Biochemist: How does a nanobody grip a patch where greasy side chains lie among charged ones, on strands and loops? Burying the first kind is favorable, but burying the second without a partner is costly. That is the problem posed by the YopX protein domain-containing protein from Clostridium botulinum.

Target: MRKIKFRAWDKIDEKIREVTLIDFEYKKVKLLNDYTDESYLRNFEEVILLEYTGLKDVNNKEFYEGDILHIEIKDKKIKNKIIASSNEVVEHKGYKFGVVWGGHRDFIGLDGFYNTTFKVIGNVYEDSKLLQEG

Starting nanobody: QVQLVETGGGLVQPGGSLRLSCTASGFTRDPLFTTWYRQAPGKQRELVAVILNFNNETNYTDSVRGRFTISRDNTKNMVYLQMNSLKPEDTAVYYCNVDGDDSWGQGTQVTVSS

This is the structural model for those sequences.
Amino acid sequence: MRKIKFRAWDKIDEKIREVTLIDFEYKKVKLLNDYTDESYLRNFEEVILLEYTGLKDVNNKEFYEGDILHIEIKDKKIKNKIIASSNEVVEHKGYKFGVVWGGHRDFIGLDGFYNTTFKVIGNVYEDSKLLQEG
Amino acid sequence: QVQLVETGGGLVQPGGSLRLSCTASGFTRDPLFTTWYRQAPGKQRELVAVILNFNNETNYTDSVRGRFTISRDNTKNMVYLQMNSLKPEDTAVYYCNVDGDDSWGQGTQVTVSS
Repeated sequence: MRKIKFRAWDKIDEKIREVTLIDFEYKKVKLLNDYTDESYLRNFEEVILLEYTGLKDVNNKEFYEGDILHIEIKDKKIKNKIIASSNEVVEHKGYKFGVVWGGHRDFIGLDGFYNTTFKVIGNVYEDSKLLQEG
Repeated sequence: QVQLVETGGGLVQPGGSLRLSCTASGFTRDPLFTTWYRQAPGKQRELVAVILNFNNETNYTDSVRGRFTISRDNTKNMVYLQMNSLKPEDTAVYYCNVDGDDSWGQGTQVTVSS
């Protein structure tokens, strides 16, 4: 079975939460507060849903839409010397998750990276300052 | 199968210039970067220059910085290496490579001698 899961930015509490249920009929999302172990409901308009990419970073951390990745492209021929790096937000466009490197260039799907490591360093809702510096 | 063709090598005097060309084809996906390497007799192959295909960002090994320029033709899948102020130590076979692919072209010989 394909692994389908979400996190959500809770606009009311201003926190990232695990999503445990999405009710499309009543347009509700059930969120888990990991600190209190309590679940609660939000309306669809009160959250931003963040889809799991199906990928793990270099530390085996699962990462989601809205996460900020530190990306390092390496040359496998020369002892994996870093040839480029950047901090970029995971976005979902069309059928792919990817990034916009440099903020004004083409969208690059995550599957288009070769000999590259990804490391989750934060998310765009809580850690936007990381996009100005790697 | 990626196919790589290097051209533009030759014999030049110290201080001279050459422009190398790299034609690459046979990709199954858009490449991220193109590199130039060189290998002098008896030495290991070394990185010379790299260009990122999606934003044209470049980098160079220290021994060629300021003398060599890597560039790309946006309308073609062609990459160039402009070599100015050539020195005898630049004598090598020059290879281009895409995304660190295991395939190599035949290379192009650059010889800098009096």

Structural biologist: Every structure and outcome here is a model's prediction, and none is a laboratory measurement. Numbering runs sequentially along each chain, without an antibody scheme. The starting nanobody has no reliable placement on the target.

Biochemist: What do the binder mutations Phe54→Leu and Asn55→Asp do together in CDR2?

Structural biologist: The mutant ranks worse than the start. It gives up an aromatic ring and adds a negative charge, but neither design docks convincingly, and the two effects can't be separated here.

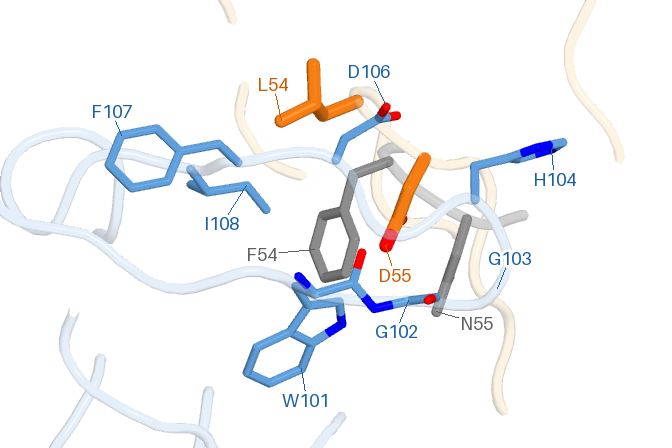
Phe54→Leu and Asn55→Asp near target Trp101, Asp106 and Ile108, with old side chains gray, new ones orange and target residues blue. In every panel, a dashed line is a polar contact in that particular model; the text counts only contacts that most of the models share.

Biochemist: And Leu32→Pro, in the binder's CDR1?

Structural biologist: Predicted affinity is lower than for the start. A second proline after binder Pro31 could constrain the loop awkwardly, though there are no trustworthy contacts to support that inference.

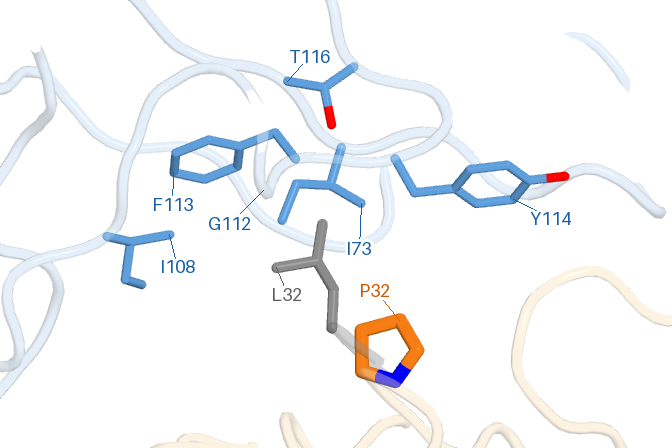
Leu32→Pro with target Ile73, Phe113 and Tyr114.

Biochemist: What about Leu32→Phe?

Structural biologist: It ranks about level with the start, which remains the best design so far. The side chain becomes larger and aromatic, but the binder's position stays uncertain.

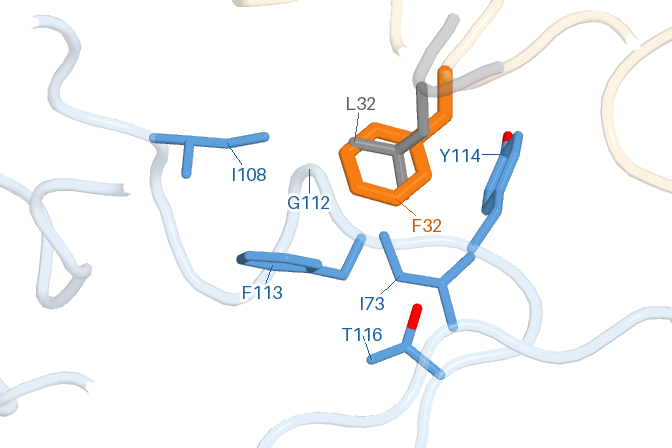
Leu32→Phe with target Ile73, Phe113 and Tyr114.

Biochemist: How does Phe54→Leu fare alone?

Structural biologist: It is a poorer predicted binder than the start, so this mutation is unfavorable even without Asp55. Leucine keeps the hydrophobic character but lacks the flat ring. The pose is still unresolved.

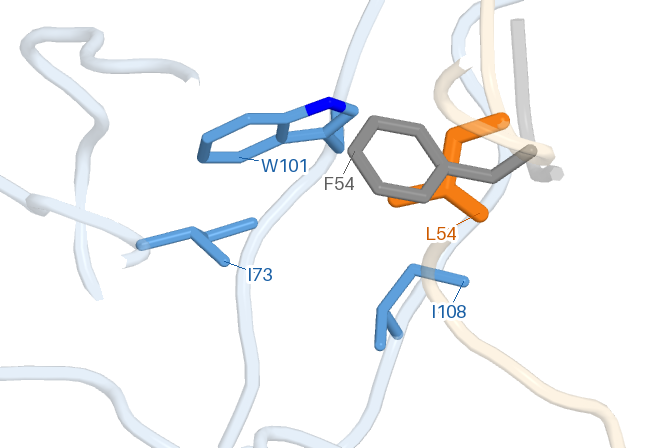
Phe54→Leu with target Ile73, Trp101 and Ile108.

Biochemist: In the binder's CDR3, what comes of Asp99→Val?

Structural biologist: That is predicted to impair binding. A carboxylate gives way to a branched hydrocarbon, and with neither design firmly placed, contacts can't tell us why it matters.

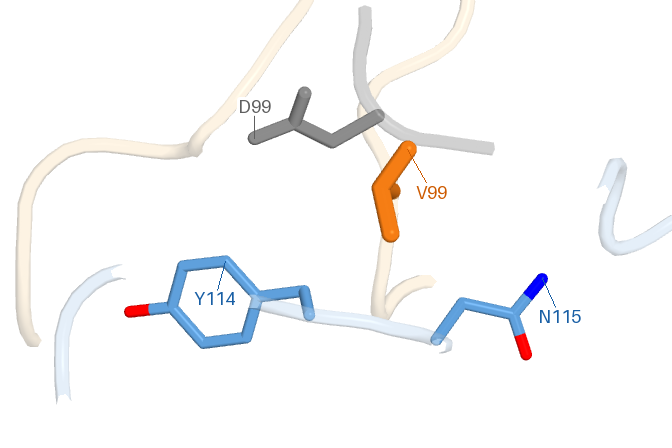
Asp99→Val with target Tyr114 and Asn115.

Biochemist: Back in CDR2, Phe54→Ile?

Structural biologist: The mutant ranks worse than the start, again without settling on the target. As with leucine, being hydrophobic seems insufficient to replace phenylalanine.

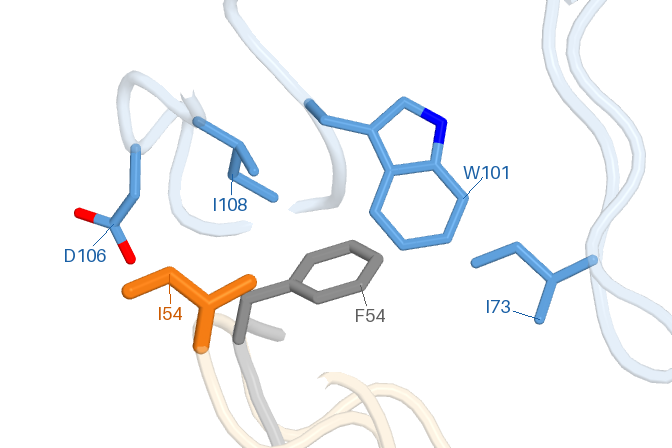
Phe54→Ile with target Ile73, Trp101 and Ile108.

Biochemist: And Phe54→Trp?

Structural biologist: Predicted affinity is lower. Tryptophan is aromatic but bulkier, so the position may select for a particular size and shape. The docking is too uncertain to show a clash.

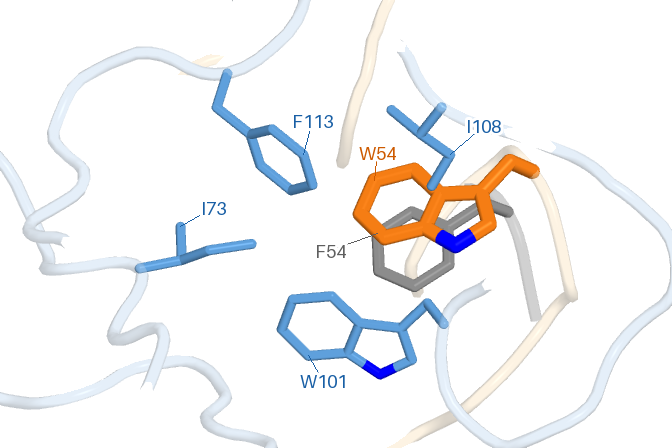
Phe54→Trp with target Ile73, Trp101, Ile108 and Phe113.

Biochemist: What does Leu32→Arg do in CDR1?

Structural biologist: It is predicted to bind more weakly than the start. A long, charged side chain replaces a hydrophobic one, and no dependable interface emerges to explain the loss.

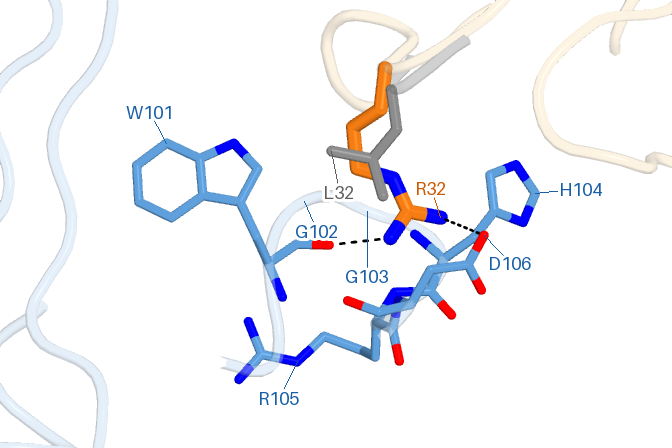
Leu32→Arg with target Trp101, His104, Arg105 and Asp106, the old binder laid onto the new pose.

Biochemist: And Phe54→Asp?

Structural biologist: This mutant ranks worse than the start. Aspartate removes the ring and adds a charge that would be costly to bury, although the placement is again unreliable.

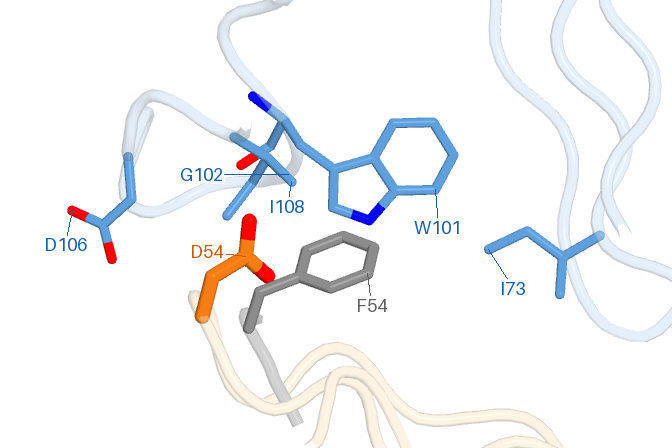
Phe54→Asp with target Ile73, Trp101, Asp106 and Ile108.

Biochemist: Next door in CDR2, what about Asn55→Ser?

Structural biologist: It is a better predicted binder and becomes the best design so far. The nanobody now takes a credible pose, with its Ser55 resting against target Arg105. Serine is smaller than asparagine and still polar, so it may let the loop settle closer to the target. Ser55 is carried forward.

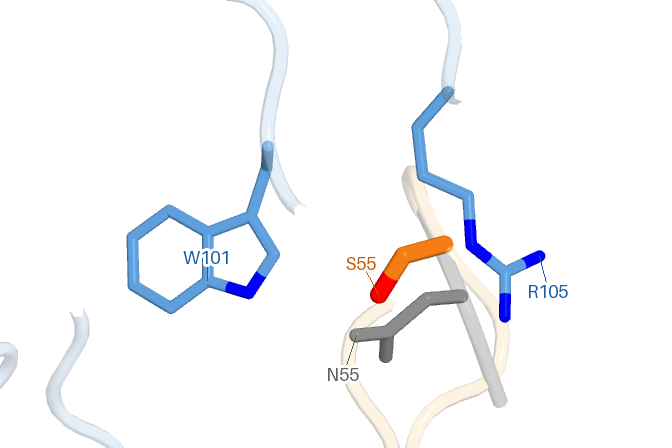
Asn55→Ser with target Trp101 and Arg105.

Biochemist: On that design, how does Leu52→Phe do, also in CDR2?

Structural biologist: Predicted affinity is lower than for the Ser55 design. Binder Leu52 nestles against target Ala84 and Trp101, whereas with phenylalanine the whole pose becomes doubtful. The space may be too tight for a rigid ring, so leucine stays.

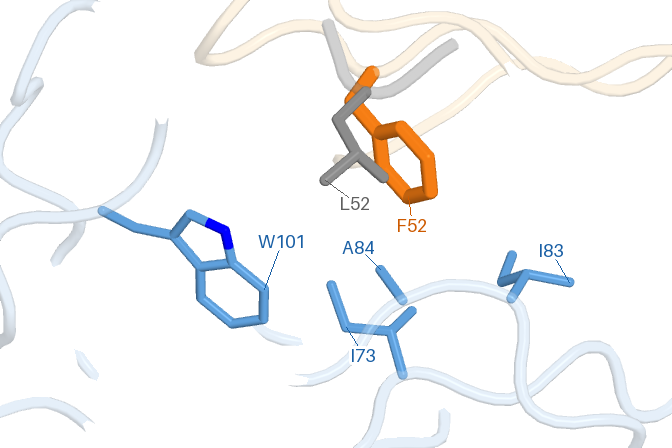
Leu52→Phe with target Ile73, Ile83, Ala84 and Trp101.

Biochemist: What about Phe33→Tyr in CDR1 together with Asp101→Gln in CDR3?

Structural biologist: The pair is predicted to improve binding, and both join Ser55 in the best design so far. Binder Tyr33 keeps phenylalanine's contacts with target Ile73 and Ile83 and adds a hydrogen bond to target Asn115. Binder residue 101 loses its charge but retains a backbone hydrogen bond to target Lys77. The new hydroxyl is a tempting explanation, but neither mutation appears alone, so neither can take the credit.

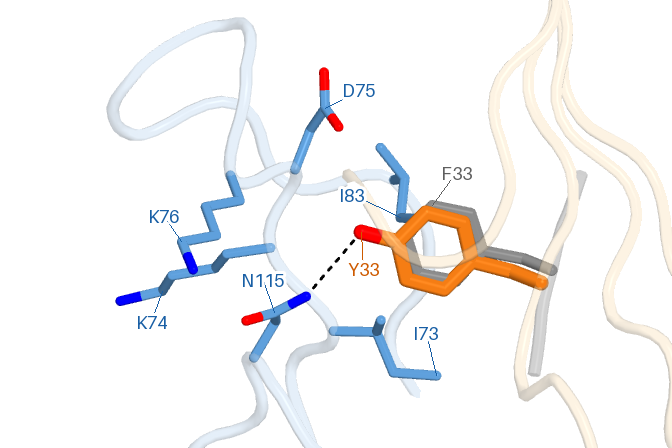
Phe33→Tyr with target Ile73, Asp75, Ile83 and Asn115.

Biochemist: From there, Ser55→Arg?

Structural biologist: It is a far poorer predicted binder than the best design so far. In that design, binder Ser55 only grazes target Trp101, Gly102, His104 and Asp106. With arginine, the model can no longer place the nanobody with confidence. Since serine also beats asparagine, I infer that compactness counts here, even with an acidic target residue nearby.

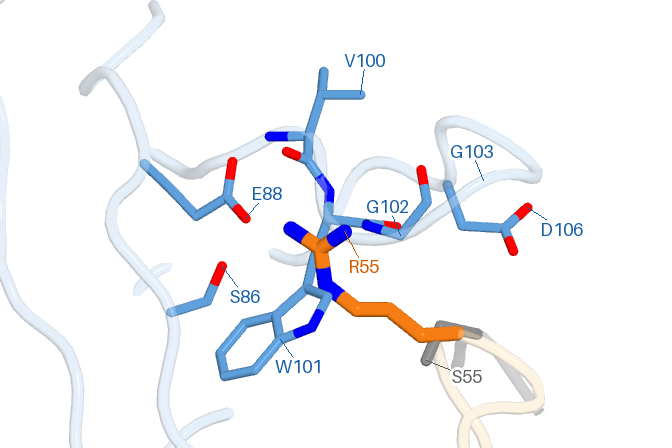
Ser55→Arg with target Trp101, Gly102 and Asp106, the mutant laid onto the earlier design's pose.

Biochemist: And Phe54→Met combined with Asp99→Glu?

Structural biologist: Predicted affinity is much lower, and the pair is dropped. Beforehand, binder Phe54 lies against target Ile73, Trp101 and Ile108, and binder Asp99 against target Tyr114. Afterwards there is no convincing pose. Either mutation could be responsible, though that hydrophobic cluster suggests why the other replacements for Phe54 fare poorly: its ring may fit there particularly well.

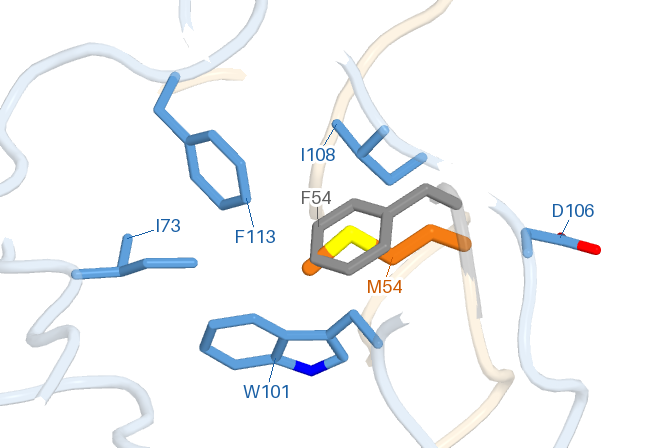
Phe54→Met with target Ile73, Trp101 and Ile108.

Biochemist: What does Leu32→Phe do in the design carrying Ser55, Tyr33 and Gln101?

Structural biologist: Here it is predicted to bind much more tightly, making it the best design so far. Binder Phe32 meets the same target residues as leucine, Ile73, Phe113 and Tyr114, and a broad ring may fill that partly aromatic surface better.

The surroundings shift too. Binder Tyr33 leaves target Ile73, leans on target Asp75, and hydrogen-bonds to it and to the backbone of target Lys76. Binder Leu52 loses contact with target Ala84 and Trp101. The gain may therefore reflect a reseated interface. The same mutation makes little difference in the starting design, perhaps because the ring helps only once the binder is well placed.

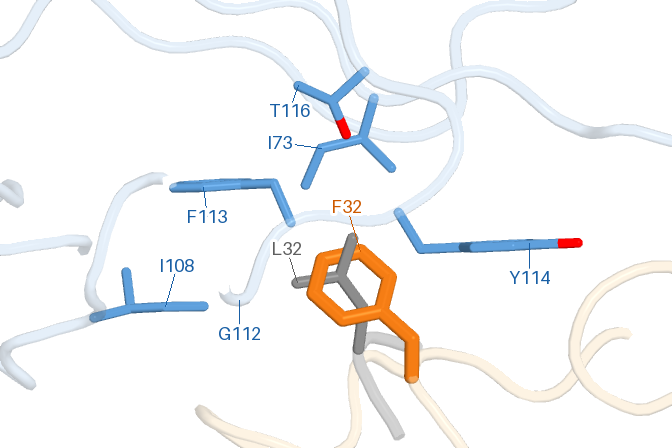
Leu32→Phe with target Ile73, Phe113 and Tyr114.

Biochemist: With Phe32 kept, what about Asp99→Gly?

Structural biologist: That mutant ranks far worse. Binder Asp99 rests on target Tyr114 and makes a backbone hydrogen bond to it, while glycine hardly reaches it. Binder Tyr33 also loses its packing against target Asp75 and Tyr114, and binder Leu47 parts from target Lys81.

Some earlier contacts return, binder Tyr33 with target Ile73, Leu52 with target Ala84 and Gln101 with target Lys77, but they don't compensate. Since valine also does poorly, aspartate may help hold the loop in a suitable shape.

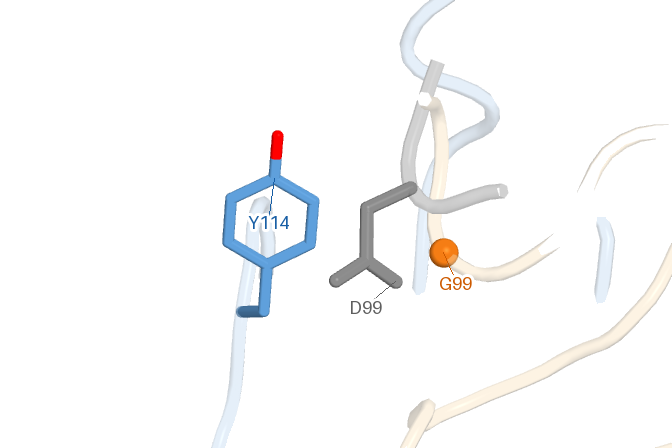
Asp99→Gly with target Tyr114.

Biochemist: And Asn59→Trp, in CDR2?

Structural biologist: The mutant is predicted to bind more weakly than the Phe32 design. Binder Asn59 hydrogen-bonds to the backbone of target Ile83. Tryptophan gives that up to lie against target Lys81, while binder Phe32 gains contact with target Gly112. The extra packing apparently doesn't repay the loss of a well-placed polar bond.

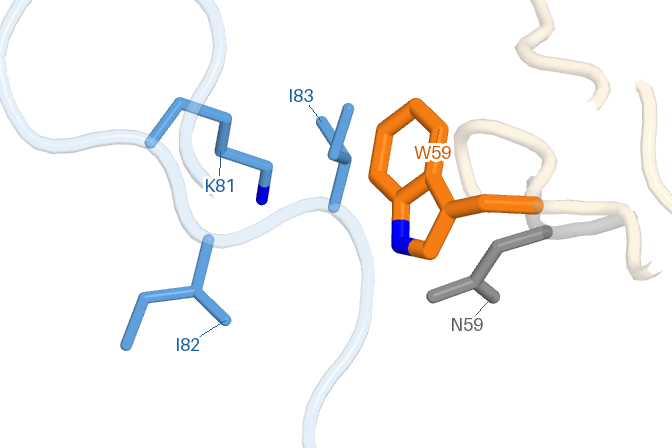
Asn59→Trp with target Lys81, Ile82 and Ile83.

Biochemist: Which design comes out best overall?

Structural biologist: The one with Leu32→Phe, Phe33→Tyr, Asn55→Ser and Asp101→Gln. Its predicted affinity is far higher than the start's, and its interface is modelled with confidence.

Final nanobody: QVQLVETGGGLVQPGGSLRLSCTASGFTRDPFYTTWYRQAPGKQRELVAVILNFSNETNYTDSVRGRFTISRDNTKNMVYLQMNSLKPEDTAVYYCNVDGQDSWGQGTQVTVSS

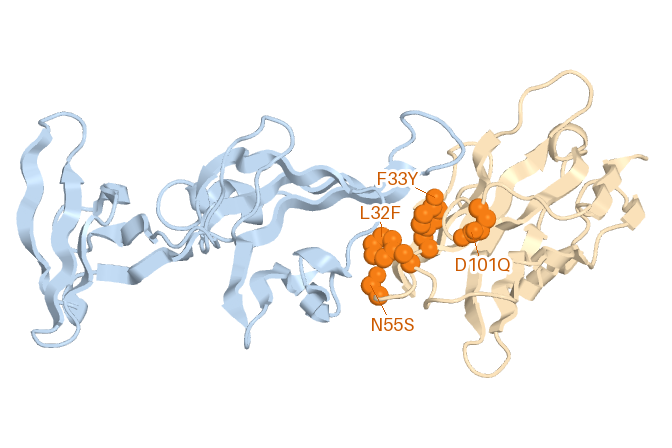
The whole final complex, with the target pale blue, the binder pale orange and side chains that differ from the start as orange spheres.

Biochemist: So what does this target want from a binder?

Structural biologist: The predictions favor closely fitted hydrophobic side chains around target Ile73. Binder Phe32 covers it along with target Phe113 and Tyr114, and binder Phe54 along with target Trp101 and Ile108. Binder Leu52 touches it too, while binder Val50 meets target Ile83.

Around that core they favor polar partners. Binder Tyr33 and framework Tyr37 both hydrogen-bond to target Asp75. Binder Glu57 bonds to target Trp101, Asn59 to the backbone of target Ile83, and Asp99, through its own backbone, to target Tyr114. The binder's framework Leu47 and Trp104 rest against target Lys81 and Lys77 respectively, though positions 37, 47, 50, 57 and 104 are untested by mutation.

On the binder, the predictions favor a small residue at 55 and keeping Phe54 and Asp99. They disfavor proline or arginine at 32, arginine at 55, and bulky rings at 52 or 59.